# Reading a minibinder's interface with a Tsi6 domain-containing protein

A phenylalanine on a helix of our target, a Tsi6 domain-containing protein, offers its ring to two binder helices at once. What belongs around it?

Target sequence: MEIHIPQTAIEYVDRALIMANRRYEANRSKQELESISSLEVMYDSIVQQLTFVRRILTGEEKDKARLWELTFGTYSAKEFDASDPVFFDRLGDAFFIASQIRQGLKVRLPHEVDPNYETRERELRAKYPQEFKP

Starting minibinder, 93 residues: SAEDLIFAVFSPKRMLAYLAFLTDRGFRLDDDADRLSVERVVEVLSDPSSPQSERREAVSRFLRANPEALPPLLRAVARTFGGSAAARRAAAR

Predicted complex (target, then binder):
Amino acid sequence: MEIHIPQTAIEYVDRALIMANRRYEANRSKQELESISSLEVMYDSIVQQLTFVRRILTGEEKDKARLWELTFGTYSAKEFDASDPVFFDRLGDAFFIASQIRQGLKVRLPHEVDPNYETRERELRAKYPQEFKP
Amino acid sequence: SAEDLIFAVFSPKRMLAYLAFLTDRGFRLDDDADRLSVERVVEVLSDPSSPQSERREAVSRFLRANPEALPPLLRAVARTFGGSAAARRAAAR
Repeated sequence: MEIHIPQTAIEYVDRALIMANRRYEANRSKQELESISSLEVMYDSIVQQLTFVRRILTGEEKDKARLWELTFGTYSAKEFDASDPVFFDRLGDAFFIASQIRQGLKVRLPHEVDPNYETRERELRAKYPQEFKP
Repeated sequence: SAEDLIFAVFSPKRMLAYLAFLTDRGFRLDDDADRLSVERVVEVLSDPSSPQSERREAVSRFLRANPEALPPLLRAVARTFGGSAAARRAAAR
């Protein structure tokens, strides 16, 4: 079975952003009449940060120095590496791209530097099929 | 070695995520003469022409300069594998 590997930096960031929005909305649905949870604040921050990275990639945003203020990579390592491994994976791709941009490097895509990228993706999809239903 | 285990488990993006996390906790080499930093590791890990030995050396130099970073990285490896005996044994050292 052929799987789609993103071919542009925007595709990697959009894949993470779609999942971040899903996590944000799913968490909000559980928080009906209560105060904003720490997870809601974190998901909203991640959505805003990924949106900023996307705007850098499209040229809508010019201030690349603000990429040094990004925290979603550390959120991912602290919060998601065991509890939400698919989201951790998507955030890792976006953070890898953002880290190169902020250092002024020529952007290389995650699948271009990891020869095992497709194998890891197949394993991820096999382990968490519910995350990849249409 | 512990570095061998870490490299066997972690993709470049996962290594970056954990090094960034550890840098936020104060694990950093900020010595111009040594130039061992997370920024240098990012440069090496994101270069598709870098041989595996160069990638390994960049991370190993960071860990030698920041020995307190090794136990948290090994614990992350153990969590990733669900506590495999080899990963947990390495983390305990």

That ring is target Phe96. Binder helix 2 meets it with Pro12, Lys13 and Leu16, and helix 3 with Ser46. Every structure and binding effect here is computed by a predictive model, not measured. Each mutant is compared with its parent, the best design so far, and all edits are in the binder.

## Leu16Lys + Phe21Leu

Problem: Can helix 2 take an added charge and lose a ring?

Solution: The mutant scores far below the parent, with no reliable pose. Leu16 lies against target Phe95 and Phe96 in the parent, and Phe21 against target Thr74, Ala77 and Lys78. Burying lysine among rings is probably costly, though either edit could be responsible.

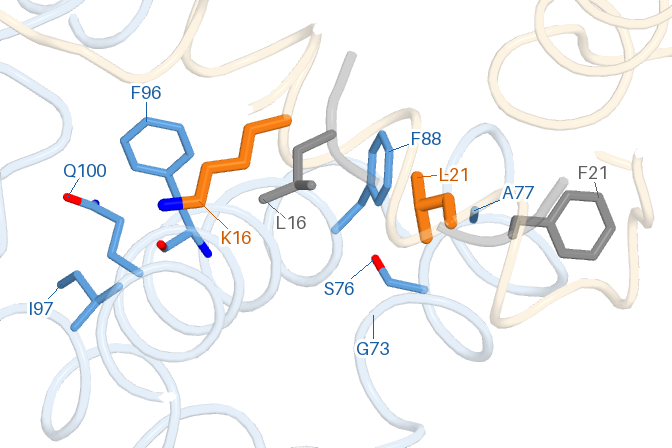
Leu16Lys + Phe21Leu overlaid on the parent's pose near target Ala77, Phe88 and Phe96, with old side chains gray, new ones orange and target residues blue. Dashes in these pictures mark polar contacts in a single prediction; the text follows the consensus of the predictions, so the two can differ.

## Ser11Gln + Asp24Gln

Problem: What do glutamines do in a loop and on helix 2?

Solution: They leave the design far inferior by the score. The parent's Ser11 touches target Arg120, and its Asp24 touches target Thr74. Longer side chains may fit poorly, but the mutant's placement is uncertain and neither edit is isolated.

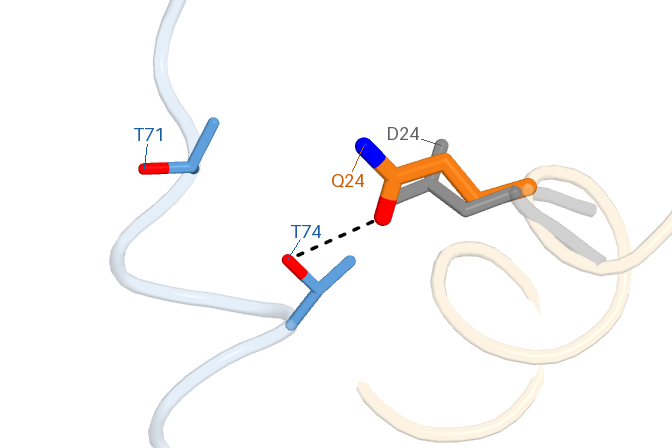
Asp24Gln beside target Thr71 and Thr74.

## Lys13His

Problem: Can histidine stand in for lysine on helix 2?

Solution: It scores far below the parent, and no convincing complex emerges. Lys13 forms salt bridges with target Asp89 and Asp93 while lying along Gly92 and Phe96. Histidine, shorter and mostly neutral, probably cannot do both jobs.

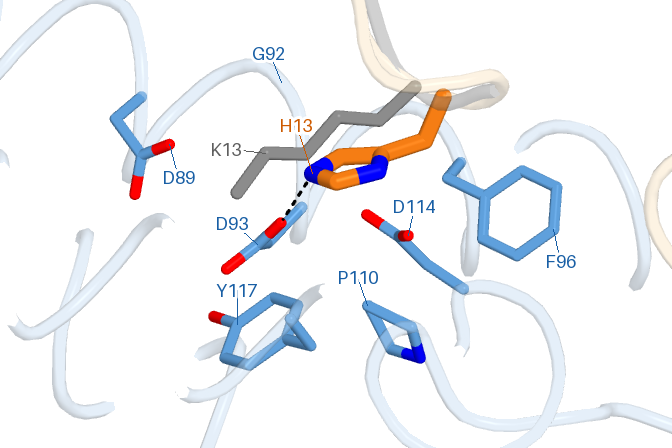
Lys13His with target Asp89, Asp93 and Phe96.

## Arg14Ile + Phe21Tyr

Problem: What if helix 2 sheds a charge and gains a hydroxyl?

Solution: This mutant is superior by the score and becomes the parent. Ile14 keeps the contact with target Phe88, and Tyr21 those with target Thr74, Ala77 and Lys78. Binder Arg79 gains packing against target Asp81 and Ala82. Nonpolar isoleucine may suit the phenylalanine, but the credit belongs to the pair.

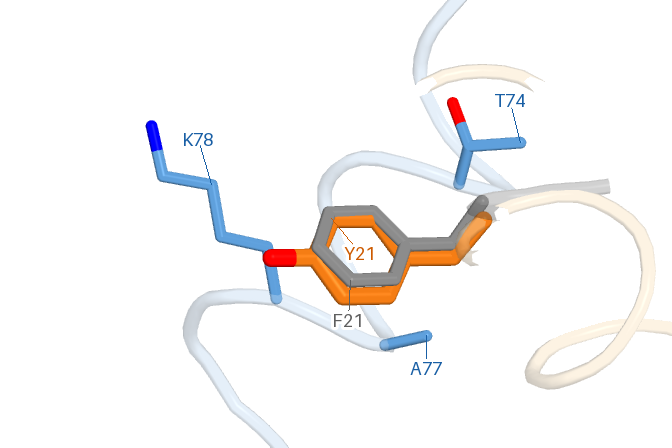
Phe21Tyr against target Thr74, Ala77 and Lys78.

## Val38Tyr

Problem: How does a large ring fare here on helix 3?

Solution: It scores above the parent and is carried forward. Valine has no lasting target contact, whereas tyrosine grazes target Arg102. Binder Lys13 gains a hydrogen bond to the target's Asp89 backbone, while binder Pro12, Leu16 and Glu39 lose target Phe96, Phe95 and Trp68, respectively. The gain may reflect longer reach or this resettling.

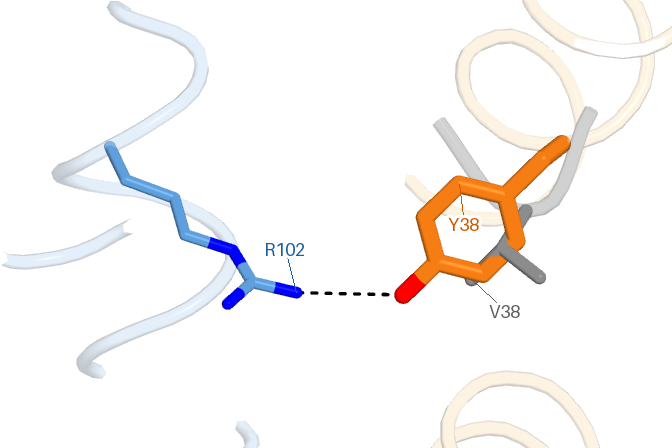
Val38Tyr near target Arg102.

## Tyr21Glu

Problem: Would an acid on helix 2 suit the nearby target Lys78?

Solution: The mutant is far inferior by the score and cannot be placed reliably. Tyrosine covers target Thr74, Ala77 and Lys78, a patch that apparently favors broad packing over a complementary charge.

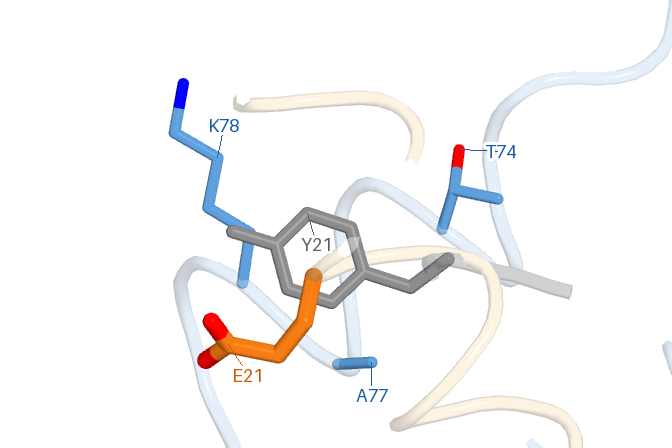
Tyr21Glu overlaid on the parent's pose, with target Thr74, Ala77 and Lys78.

## Val42Leu

Problem: What does one more carbon do on helix 3?

Solution: Leucine scores below the parent. It keeps valine's contacts with target Ser99 and Gln103 and adds Phe96, Gln100 and Leu105. Touching more need not mean fitting better, and crowding is a plausible cost.

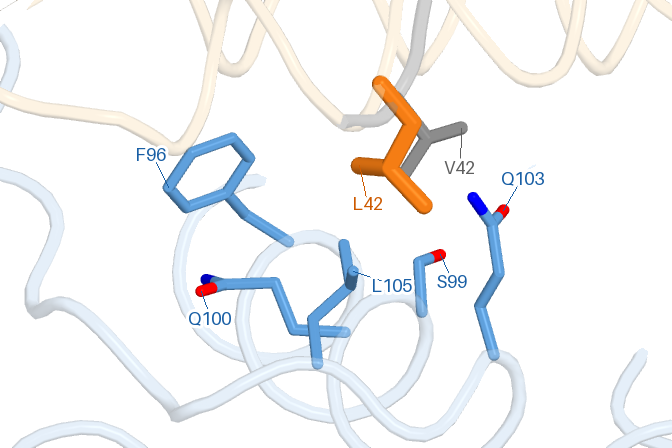
Val42Leu among target Phe96, Ser99, Gln100, Gln103 and Leu105.

## Tyr21Met + Asp47Tyr

Problem: Suppose helix 2 loses a ring and a loop gains one?

Solution: The result falls far below the parent's score. Met21 retains tyrosine's partners, position 47 still only brushes target Val113, and binder Arg79 loses packing against target Asp81. Flexible methionine may replace a ring poorly, but these contacts explain little.

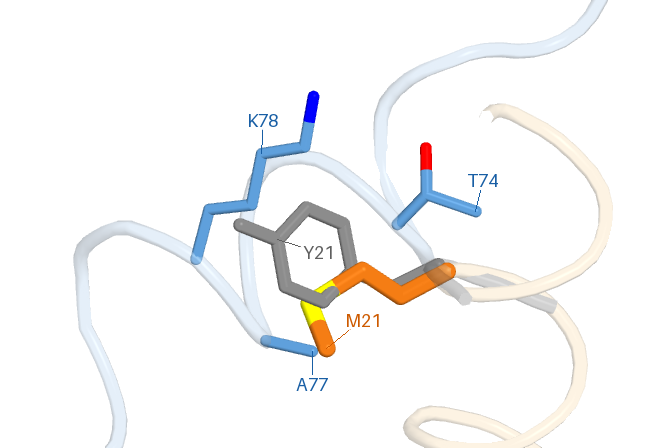
Tyr21Met beside target Thr74, Ala77 and Lys78.

## Arg55Glu

Problem: What follows a charge reversal on helix 4?

Solution: By the score it is far inferior, with no trustworthy pose. Arg55 donates a hydrogen bond to the backbone of target Val113. Glutamate cannot, and perhaps more importantly, target Glu112 and Asp114 may repel it.

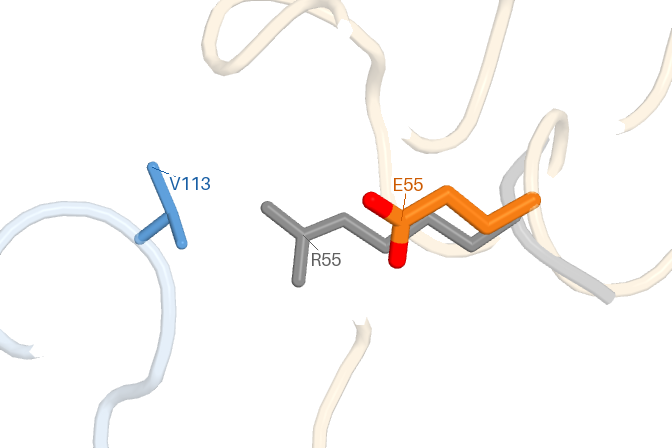
Arg55Glu near target Val113.

## Glu39Asp

Problem: Does the length of this helix 3 acid matter?

Solution: The mutant scores about level with the parent, which stays. Both acids rest against target Gln103 and make a backbone hydrogen bond to it, which may explain the tolerance.

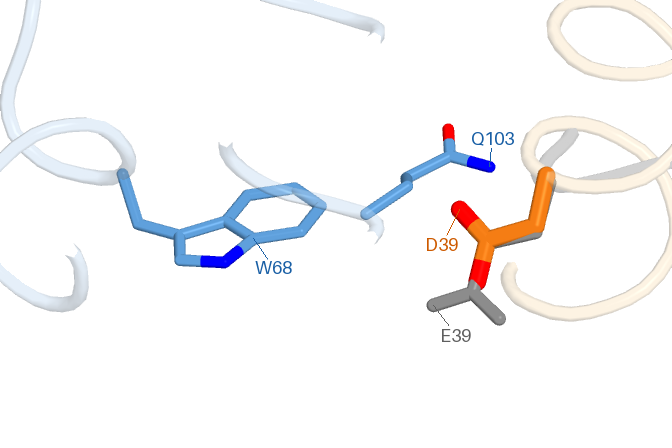
Glu39Asp with target Trp68 and Gln103.

## Phe62Leu

Problem: What happens when a helix 4 ring becomes leucine?

Solution: The design scores above the parent and replaces it. Neither residue steadily touches the target, so the effect is presumably indirect, through the binder's own packing. Binder Pro12 regains target Phe96, and binder Val42 reaches target Gln100. Meanwhile, binder Arg55 loses its hydrogen bond to target Val113, and binder Arg79 its packing against target Asp81.

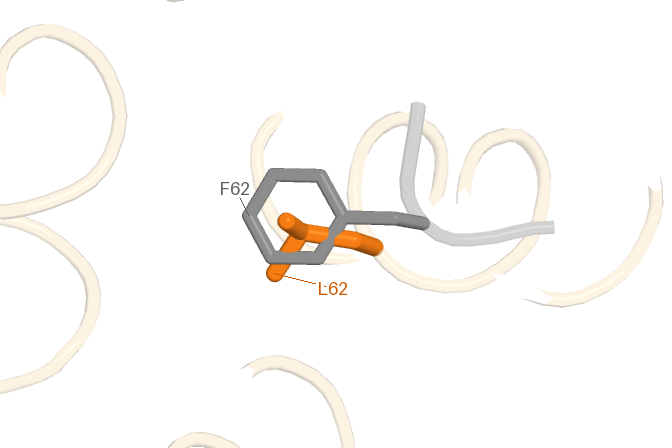
Phe62Leu, with no target residue near enough to draw.

## Phe10Arg + Pro48Glu

Problem: Can two loop positions take charges?

Solution: This pair is far inferior by the score, and its pose is unresolved. In the parent, Phe10 skims target Arg120 and Pro48 leans on target Arg108. Repulsion between arginines or loss of proline's rigidity could each contribute.

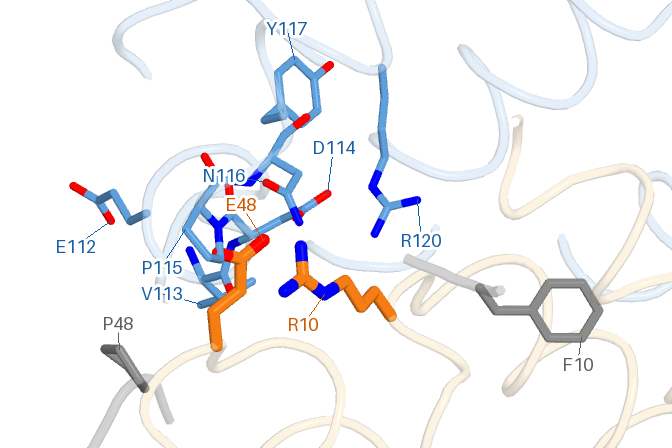
Phe10Arg + Pro48Glu overlaid on the parent's pose near target Glu112, Val113 and Arg120.

## Ser46Glu

Problem: How does glutamate compare with serine on helix 3?

Solution: It scores far below the parent and finds no dependable placement. Serine nestles against target Phe96 and Gln100, where a long, charged side chain probably lacks room.

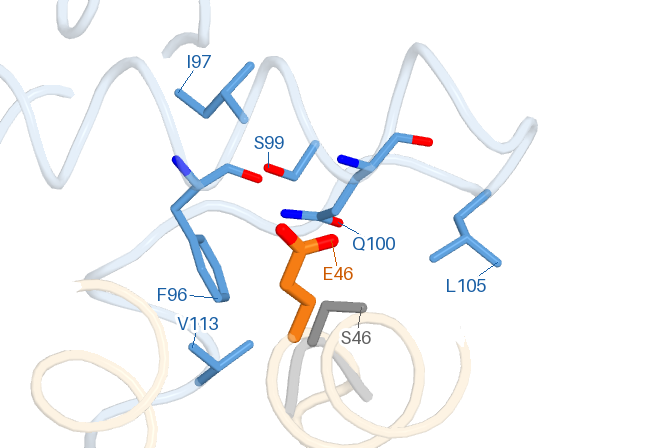
Ser46Glu overlaid on the parent's pose near target Phe96, Gln100 and Leu105.

## Glu68Gly

Problem: What if helix 5 loses a side chain?

Solution: The score is essentially unchanged, and the parent is kept. Neither residue holds a target contact, consistent with that indifference. Binder Phe27 newly touches target Thr71, without evident benefit.

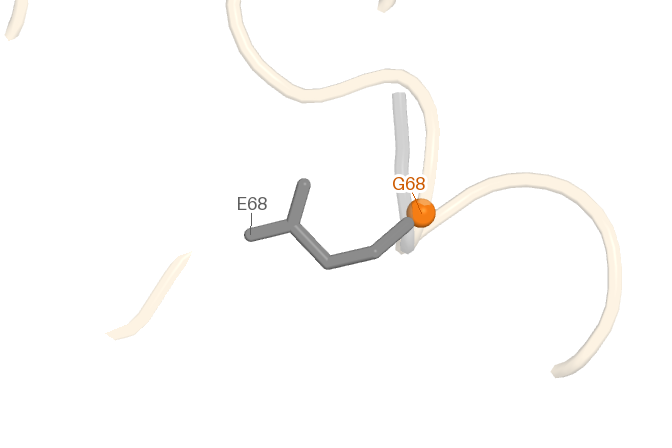
Glu68Gly, with no target residue within drawing range.

## Glu43Gln + Arg79Lys

Problem: Are chemically similar residues interchangeable on helices 3 and 5?

Solution: Here the mutant is far inferior by the score, lacking a credible pose. The parent's Glu43 lies against target Leu105, and its Arg79 forms a salt bridge with target Asp81. Lysine may miss arginine's reach and geometry, although neutralizing Glu43 could also matter.

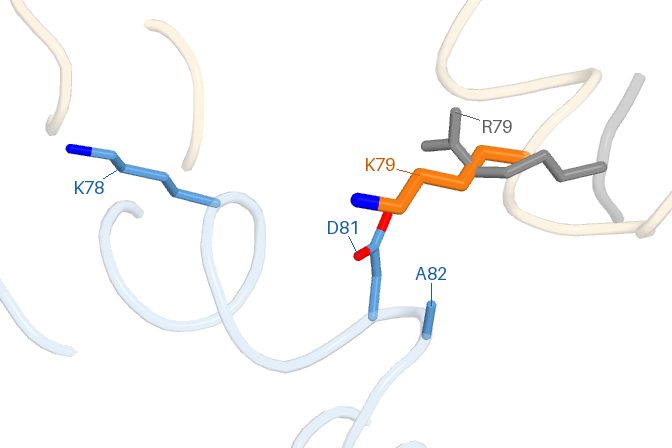
Arg79Lys overlaid on the parent's pose, with target Lys78, Asp81 and Ala82.

## Ser46Arg + Ala86Glu

Problem: What about arginine on helix 3 with glutamate on helix 5?

Solution: Together they score far below the parent. Arg46 keeps serine's partners, adds target Leu105 and Arg108, and hydrogen-bonds to target Gln100 and the Lys106 backbone. However, its charge sits near that of Arg108. Binder Glu39 loses its bond to target Gln103, and binder Val42 loses target Ser99 and Gln100. Crowding and repulsion seem likely, though position 86, without steady target contact either way, cannot be excluded.

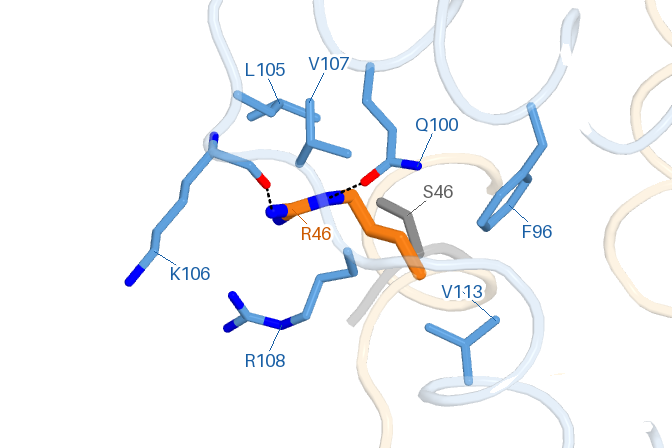
Ser46Arg among target Phe96, Gln100, Leu105, Lys106 and Arg108.

## What this target wants

The best design carries Arg14Ile + Phe21Tyr + Val38Tyr + Phe62Leu. It scores far above the start, with a confidently predicted interface.

Final sequence: SAEDLIFAVFSPKIMLAYLAYLTDRGFRLDDDADRLSYERVVEVLSDPSSPQSERREAVSRLLRANPEALPPLLRAVARTFGGSAAARRAAAR

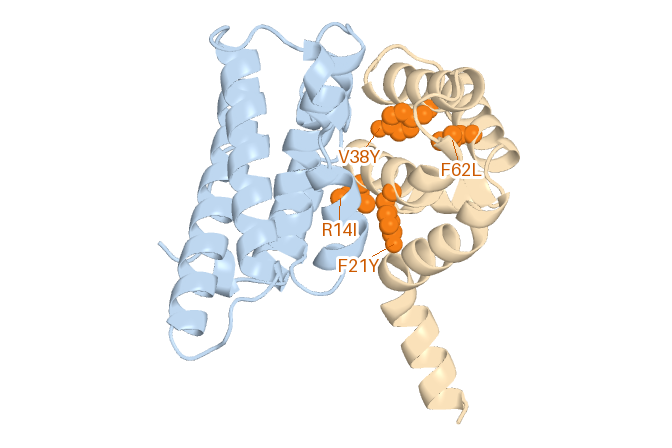
The final complex, with the target pale blue, the binder pale orange and side chains that differ from the start as orange spheres.

On binder helix 2, the predictions favor Lys13 bridging target Asp89 and Asp93, with nonpolar Pro12 and Leu16 against target Phe96. They also favor, as a pair, Ile14 on target Phe88 and Tyr21 across target Thr74, Ala77 and Lys78.

On helix 3, they favor compact Val42 and Ser46 beside target Gln100, and Tyr38, which in the final model hydrogen-bonds to target Arg102. Either acid serves at position 39. Elsewhere in the binder, leucine is preferred to phenylalanine at 62, and Arg79 keeps its salt bridge to target Asp81.

For predicted binding, avoid histidine at binder position 13, glutamate at 21 or 55, and extra bulk at 42 or 46, even when it adds contacts.